Reading a nanobody interface, one swap at a time

The target is a putative DNA-binding ribbon-helix-helix protein from Alphaproteobacteria.

Target sequence: MIRKHSVSLHGHRTSFSLEDAFYDELKSLAERNGKTLAQQIRIIDDTRRPEVNLSSAIRLAVLANMKDRLSQQGVA

Starting nanobody, numbered sequentially rather than by an antibody scheme: QLQLVESGGGLVQAGGSMRLSCAASGTSYVAAMGWHRQAPGKQRELVAKILGQRTDYDDSVKGRFTISRDNTKNTVYLQMNSLKVEDTAVYYCAAATISRFDGRYWGQGTQVTVSS

Predicted starting complex, target first:
């Protein structure tokens, strides 16, 4: 299920849409980094290239986290 | 995972310039990159960092050092101008990934020596 979410970034309300599975992994990523969900999204927003919208940037960050976790287990 | 390789250090006369480079290789998504330095008998300290469009500098290097990043090569640069003897240190490249933002990957360091 895709859902719309809102977050405040630099004092500005911003929305994004994510499938529940991606949203759950975003929450897990934030927890592992010791960040609130808003803090984690701010890092992603600051890191993304301008042509990549926030929803896509979050999905890419989740994908990168999952690849890193697989790499840490030592088996593909 | 993520490997950092510095280059560009060496000996330079006070008032001179030097450019350091650091390339990140591996499969990780690199969020932030930066430079730290450690002078003899001192603790390692932040020099400059870059995240997206945002840069931060230690007060002692503002106006003299410029950090920049080429995201297509995952490479960070430190342009050091108006070098002082006090800038003598081992300079370390540092990076943080999306998945380990508070952790850091470190290069092996490159010596910068500023002679009077």
């Amino acid at each position: 299920m895709i859902r719309k979410h809102s977050v405040s970034l630099h004092g500005h309300r911003t929305s994004f849409s994510l499938e529940d599975a991606f949203y759950d992994e975003l929450k897990s990523l934030a927890e592992r980094n010791g960040k609130t969900l808003a803090q984690q999204i701010r890092i992603i927003d600051d890191t993304r290239r301008p042509e990549v919208n926030l929803s896509s940037a979050i999905r890419l960050a989740v994908l990168a986290n999952m690849k890193d976790r697989l790499s840490q287990q030592g088996v593909a | 995972q993520l490997q950092l390789v510095e280059s560009g250090g060496g000996l330079v006369q006070a008032g001179g310039s030097m450019r350091l480079s650091c390339a990140a290789s591996g499969t990780s998504y690199v969020a932030a990159m930066g430079w730290h330095r450690q002078a003899p008998g001192k603790q390692r300290e932040l020099v400059a960092k870059i995240l997206g469009q945002r840069t931060d500098y230690d007060d002692s290097v503002k106006g003299r050092f410029t950090i920049s990043r080429d995201n297509t090569k995952n490479t960070v640069y430190l342009q050091m101008n108006s070098l002082k003897v006090e800038d003598t240190a081992v300079y370390y490249c540092a990076a943080a990934t999306i998945s380990r933002f508070d952790g850091r990957y470190w290069g092996q360091g490159t010596q910068v020596t500023v002679s009077s």

Every structure and every effect on binding here is a computer model's prediction, not a measurement.

Q: What do A31T in CDR1 and S99K in CDR3 do to the starting nanobody, our first parent?

A: Predicted affinity is far lower, so the parent stays. Ser99 rests against target Asn65 and hydrogen-bonds to target Asp68, while Ala31 only grazes target Thr47. The variant cannot be placed reliably, and neither swap can be blamed alone.

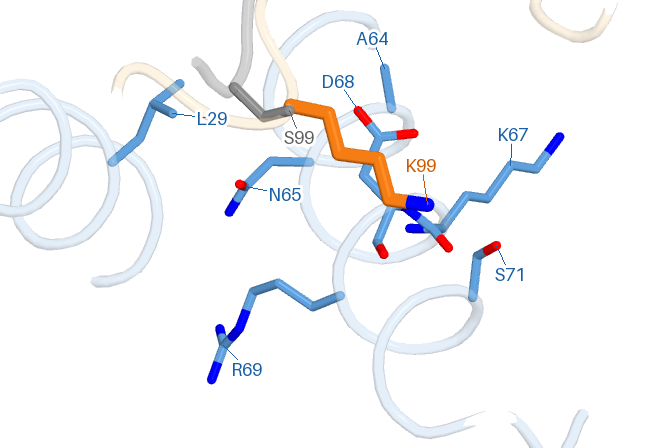
S99K is shown on superimposed designs near target Asn65 and Asp68, with the old side chain gray, the new one orange and target residues blue. These views use one predicted model apiece and draw its polar contacts as dashes; the text counts only contacts that most of the models share.

Q: How does Y29H in CDR1 fare?

A: It is predicted to diminish binding and is dropped. Tyr29 lies against target Thr47 and Ala64. Histidine's smaller, more polar ring may cover these helical residues less well, though its position is uncertain.

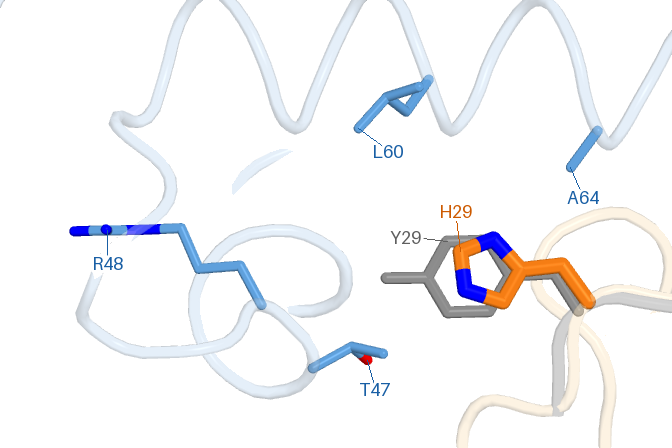
Y29H is shown with target Thr47, Arg48, Leu60 and Ala64.

Q: What about V30N, next door?

A: The modelled interaction gets much weaker, so valine stays. Val30 only brushes target Thr47 and the variant has no dependable pose, so the contacts do not explain the size of the loss.

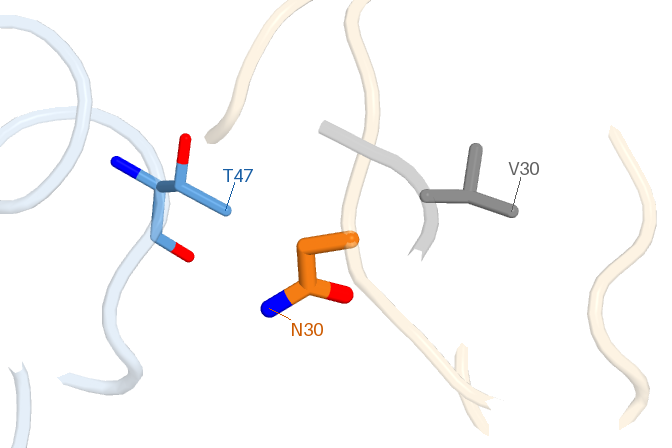
V30N is shown on superimposed designs beside target Thr47.

Q: What happens when L51V in CDR2 joins I98L in CDR3?

A: Predicted affinity decreases sharply, and both are discarded. Leu51 touches target Asp46 and Thr47, while Ile98 sits on target Ala61 and hydrogen-bonds through its backbone to target Asn33. Both swaps stay hydrophobic, yet no clear binding mode remains, suggesting that shape matters at one or both sites.

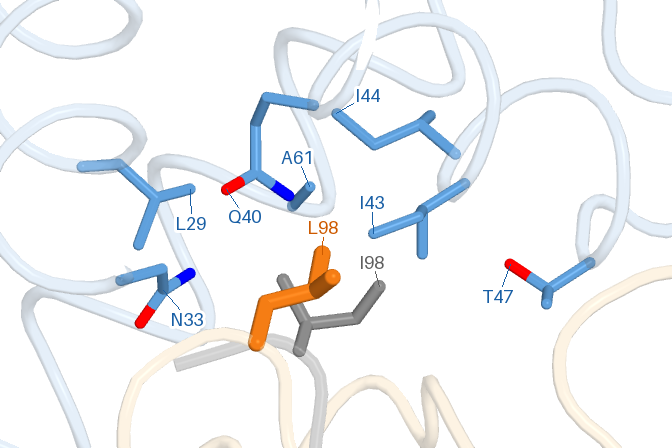
I98L is shown among target Asn33, Ile43, Ile44 and Ala61.

Q: What does reversing a CDR2 charge with R54E do?

A: It is predicted to boost binding and enters the parent. Neither residue holds a steady contact here, but removing a positive charge near target Arg42 plausibly helps. Elsewhere, Tyr29 trades target Ala64 for hydrogen bonds to target Thr47 and the Ile44 backbone. Leu51 shifts from target Asp46 to Ile43, and Phe101 loses its backbone bond to target Asn33.

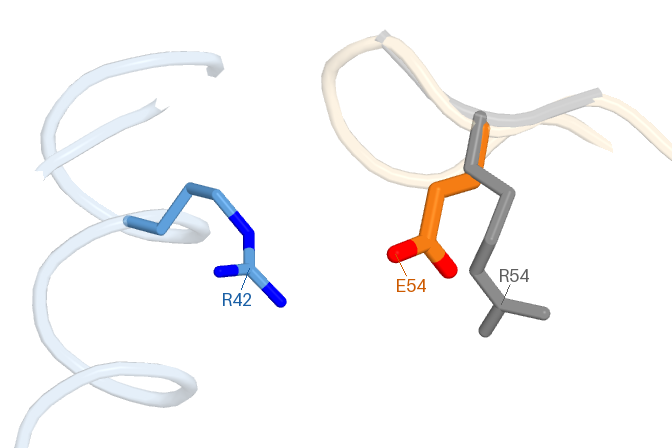
R54E is shown on superimposed designs beside target Arg42.

Q: How does F101L in CDR3 compare with this parent?

A: Predicted affinity is higher, and the swap is carried forward. Phe101 contacts target Asn33, Lys35 and Ile43. Leucine gives up Ile43 but restores the backbone hydrogen bond to Asn33, perhaps because a smaller side chain lets the loop settle.

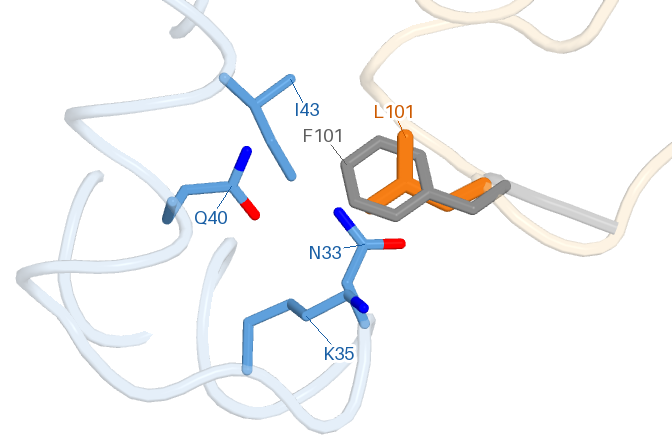
F101L is shown with target Asn33, Lys35, Gln40 and Ile43.

Q: What follows from putting a ring into CDR3 with I98F?

A: The modelled interaction gets far weaker, so isoleucine stays. Phe98 keeps the backbone bond to target Asn33 but leans on target Ile43 and Ile44 instead of Ala61. Tyr29 loses its hydrogen bonds to target Ile44 and Thr47, and new contacts elsewhere do not compensate. The ring may be crowding Tyr29 out.

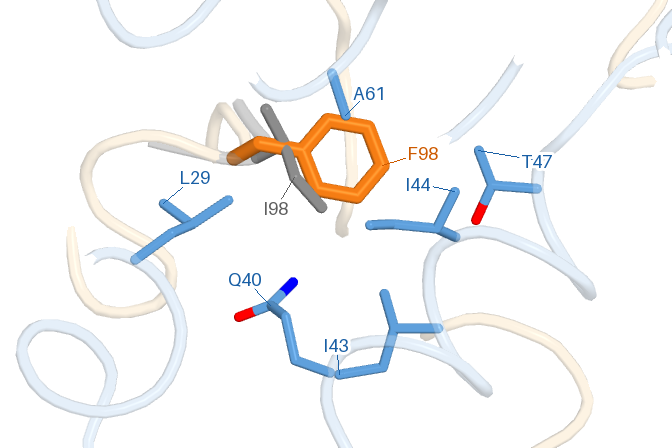
I98F is shown among target Ile43, Ile44, Thr47 and Ala61.

Q: What is the effect of D102G in CDR3?

A: Predicted affinity is about the same, and the parent is kept. Asp102 forms a salt bridge with target Lys35 in the starting design but has no lasting contact in this parent. Glycine has none either, so there seems little to lose.

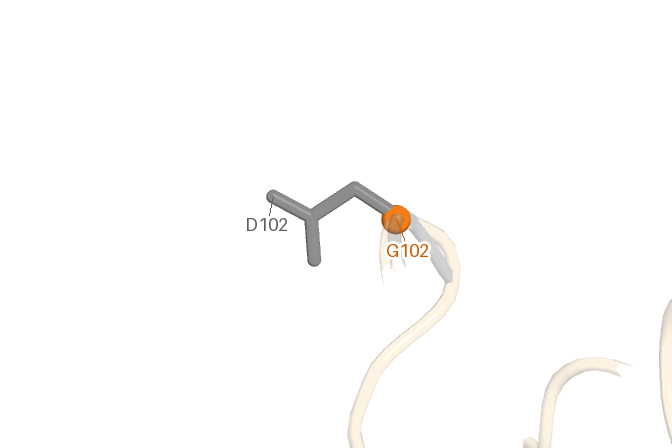
D102G is shown with no target residue near enough to draw.

Q: How does a charge in CDR2, L51K, play out?

A: Predicted affinity decreases, and leucine remains. Leu51 makes a hydrophobic contact with target Ile43, whereas lysine lies near target Lys35, which probably repels it. A salt bridge that the parent now makes between Glu54 and target Arg42 also disappears.

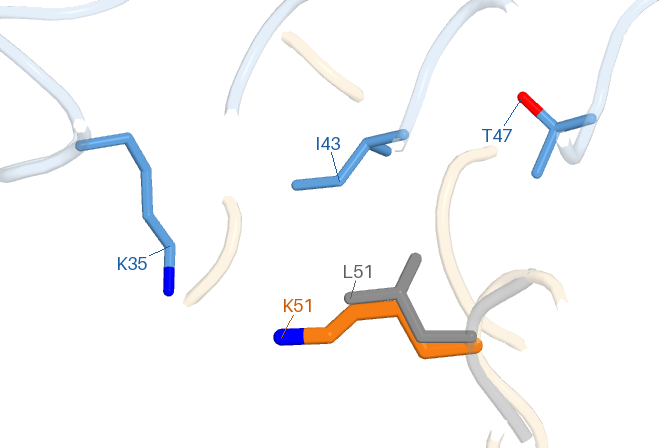
L51K is shown with target Lys35, Ile43 and Thr47.

Q: What do G52Y and Q53N do together in CDR2?

A: They are predicted to diminish binding greatly and are set aside. Gly52 scarcely meets the target, while tyrosine presses on target Ile43 and Asp46. Gln53 lies against target His10 and Asp46, but the shorter asparagine only skims Asp46. The binder also loses Leu51's packing, Glu54's salt bridge and a hydrogen bond from framework Asn71. Either swap could be responsible.

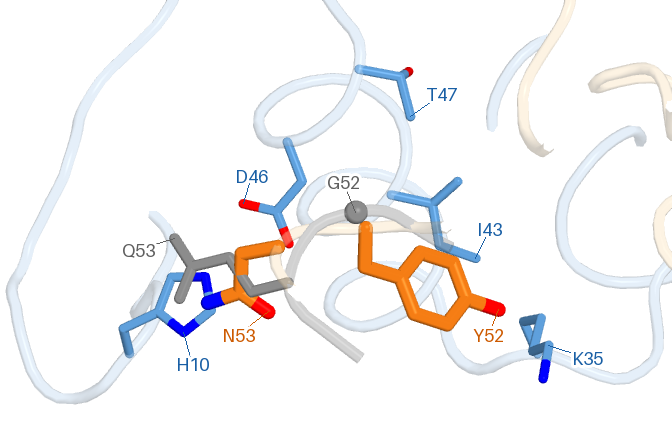
G52Y and Q53N are shown with target His10, Ile43, Asp46 and Thr47.

Q: What comes of S99N in CDR3?

A: The modelled interaction gets weaker, so serine stays. Asparagine still touches target Asn65 and Asp68, but its hydrogen bond goes to target Gln72 instead of Asp68. Binder Asn71 also loses its bond to the target's Arg48 backbone. Serine's short reach seems better matched to Asp68.

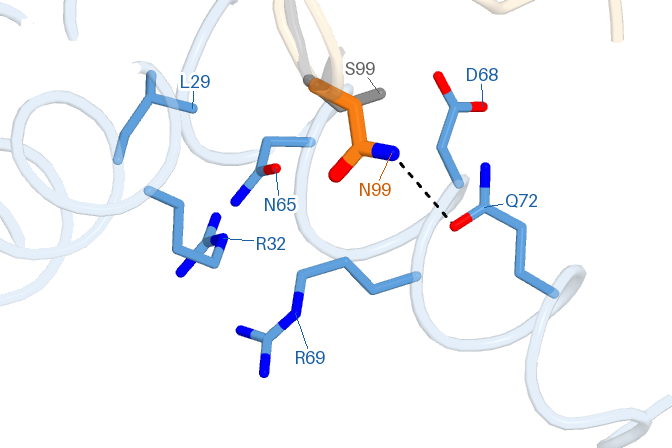
S99N is shown with target Asn65, Asp68 and Gln72.

Q: How does I98Y, a ring with a hydroxyl, fare?

A: Predicted affinity is much lower, and the swap is rejected. Tyr98 retains isoleucine's contacts, reaches target Ile43 and Ile44, and hydrogen-bonds to target Thr47. Tyr29 again loses its hold on Ile44 and Thr47, suggesting that the two binder rings compete for one patch.

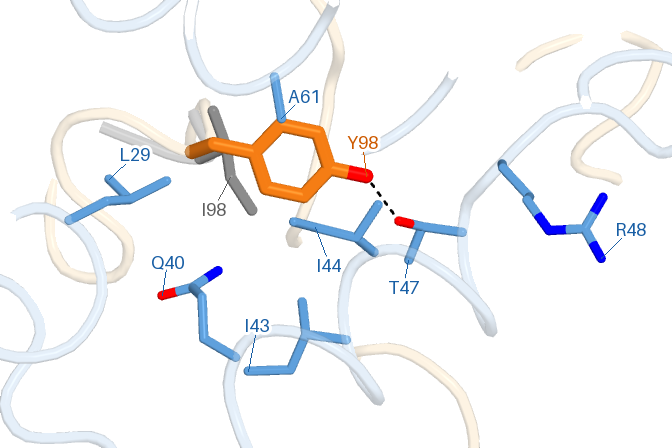
I98Y is shown among target Ile43, Ile44, Thr47 and Ala61.

Q: What does L101K do in CDR3?

A: It is predicted to diminish binding and is not kept. Leucine's contacts with target Asn33 and Lys35 give way to a glancing touch on target Arg32. A positive side chain is probably ill suited to these basic surroundings.

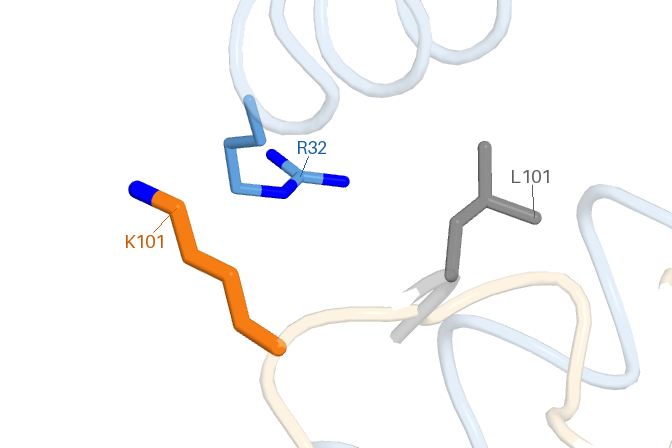
L101K is shown on superimposed designs beside target Arg32.

Q: What happens with proline in CDR3, as I98P?

A: Predicted affinity decreases steeply, leaving the parent in place. No trustworthy pose emerges. Proline restricts the backbone and lacks an amide hydrogen, so it may disrupt the loop shape that brings Ile98 to target Asn33 and Ala61.

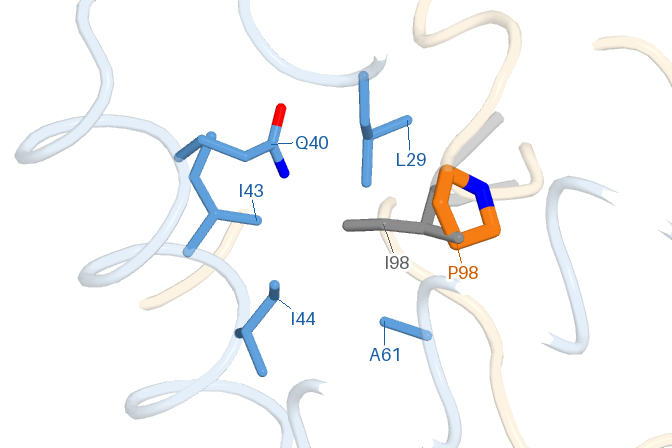
I98P is shown among target Ile43, Ile44 and Ala61.

Q: And I98M?

A: Predicted affinity is essentially unchanged, and the parent keeps isoleucine. Methionine preserves the backbone bond to target Asn33 and, like phenylalanine, moves from target Ala61 to Ile43 and Ile44. Here, however, Tyr29 keeps its hydrogen bonds, perhaps because a flexible chain can make room.

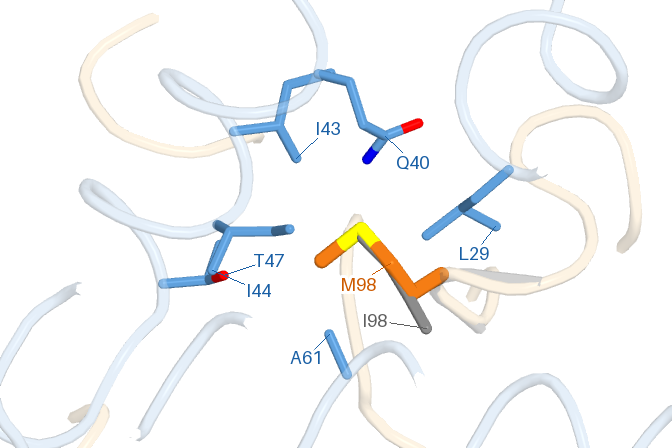
I98M is shown among target Ile43, Ile44, Thr47 and Ala61.

Q: What results from a trial pairing Y29N with L101R?

A: The modelled interaction gets far weaker, and both are dropped. The variant's placement is unresolved. Asparagine is probably too short to replace Tyr29 against target Ile44, Thr47 and Ala61, and arginine puts a positive charge where Leu101 meets target Lys35. Their shares of the loss cannot be separated.

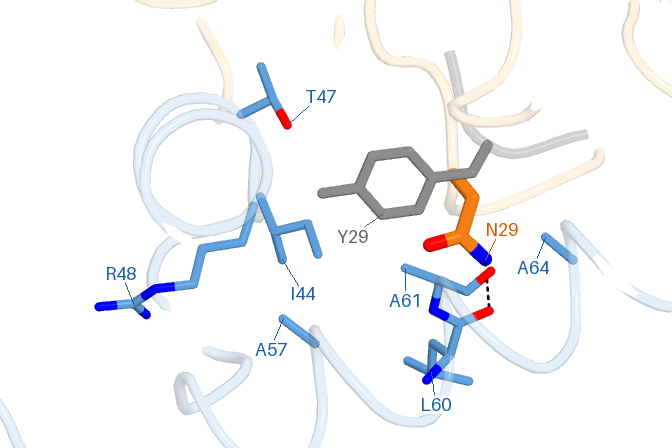
Y29N is shown with target Ile44, Thr47, Ala61 and Ala64.

Q: What do R100N and G103L do together in CDR3?

A: Predicted affinity increases, and both join the parent. Arg100 lightly touches target Asn33 and Gln72, asparagine brushes only Asn33, and position 103 has no steady contact either way. Hydrogen bonds from Ser28 to target Asp68 and from the Leu101 backbone to target Asn33 are actually lost. The contacts do not explain the gain, and neither swap can take sole credit.

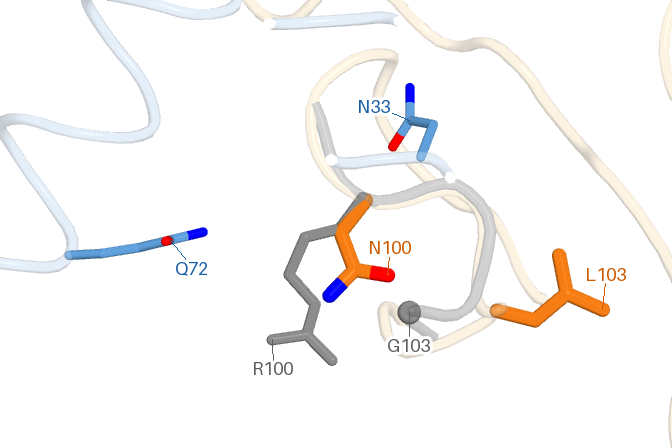
R100N and G103L are shown with target Asn33 and Gln72.

Q: How does S28G in CDR1 compare?

A: The modelled interaction holds about level, and serine stays. Ser28 now only grazes target Asp68, so glycine's lack of a stable contact appears to cost little.

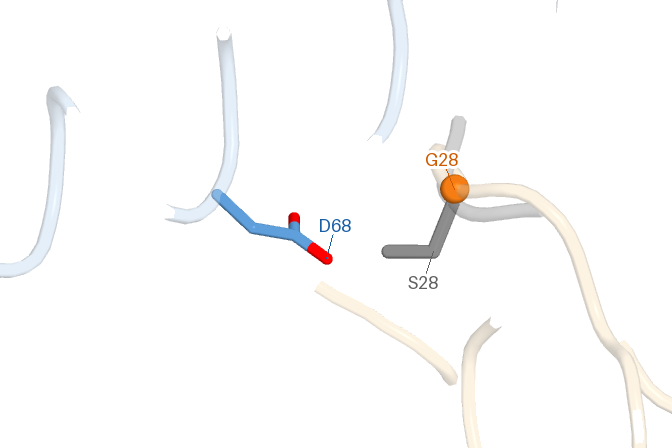
S28G is shown beside target Asp68.

Q: What about Q53G in CDR2 with S99T in CDR3?

A: Predicted affinity is lower, so neither is kept. Glycine retains the backbone bond to target Asp46 but loses Gln53's packing against target His10 and Asp46. Threonine keeps the hydrogen bond to target Asp68 and adds one to target Asn65, while binder Asn71 loses its bond to target Arg48. Lost packing is a plausible cause, but the trial isolates neither swap.

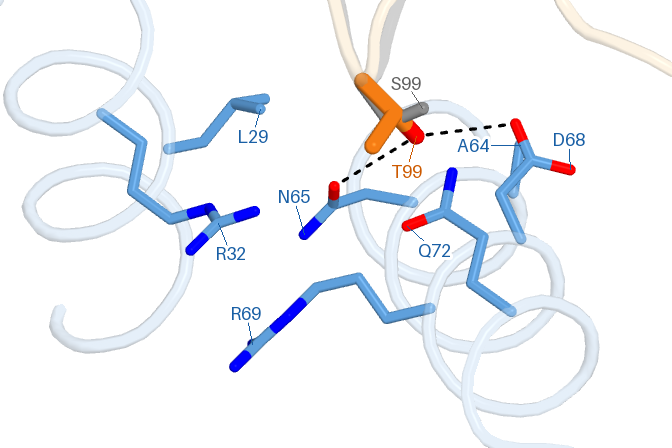
S99T is shown with target Asn65, Asp68 and Gln72.

The best design carries R54E, R100N, F101L and G103L, and its predicted affinity is far higher than that of the start.

Its sequence is: QLQLVESGGGLVQAGGSMRLSCAASGTSYVAAMGWHRQAPGKQRELVAKILGQETDYDDSVKGRFTISRDNTKNTVYLQMNSLKVEDTAVYYCAAATISNLDLRYWGQGTQVTVSS

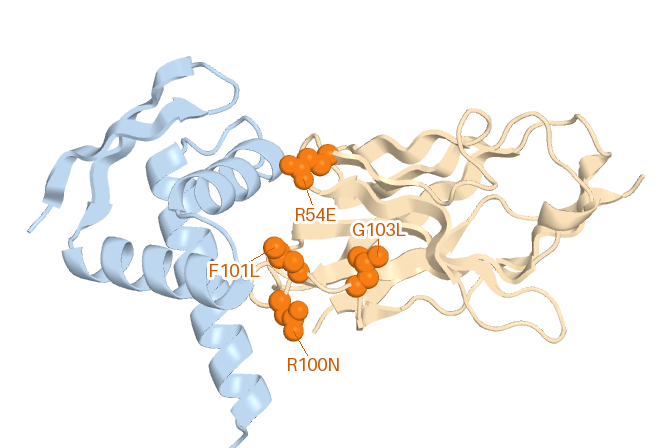
The final complex is shown with the target pale blue, the binder pale orange and side chains that differ from the start as orange spheres.

Against this target, the predictions favor tyrosine at binder position 29, hydrogen-bonded to target Thr47 and the Ile44 backbone. Position 98 suits isoleucine or methionine, with its backbone bonded to target Asn33. Serine is favored at 99, where it joins binder Thr97 in bonding to target Asp68, and leucine at 101, against target Asn33 and Lys35. Binder Asn100 and Leu103 are favored as a pair, for unclear reasons.

In CDR2, the models prefer hydrophobic Leu51 on target Ile43, Gln53 against target His10 and Asp46, and acidic Glu54 opposite target Arg42. The binder's framework contributes too, with Asn71 and Thr72 holding the target stretch from Asp46 to Pro50.

The predictions argue against aromatic rings or proline at binder position 98, lysine at 51 or 101, histidine at 29, and asparagine at 30 or 99. More broadly, they favor side chains that leave their neighbors' contacts intact over those that merely add contacts of their own.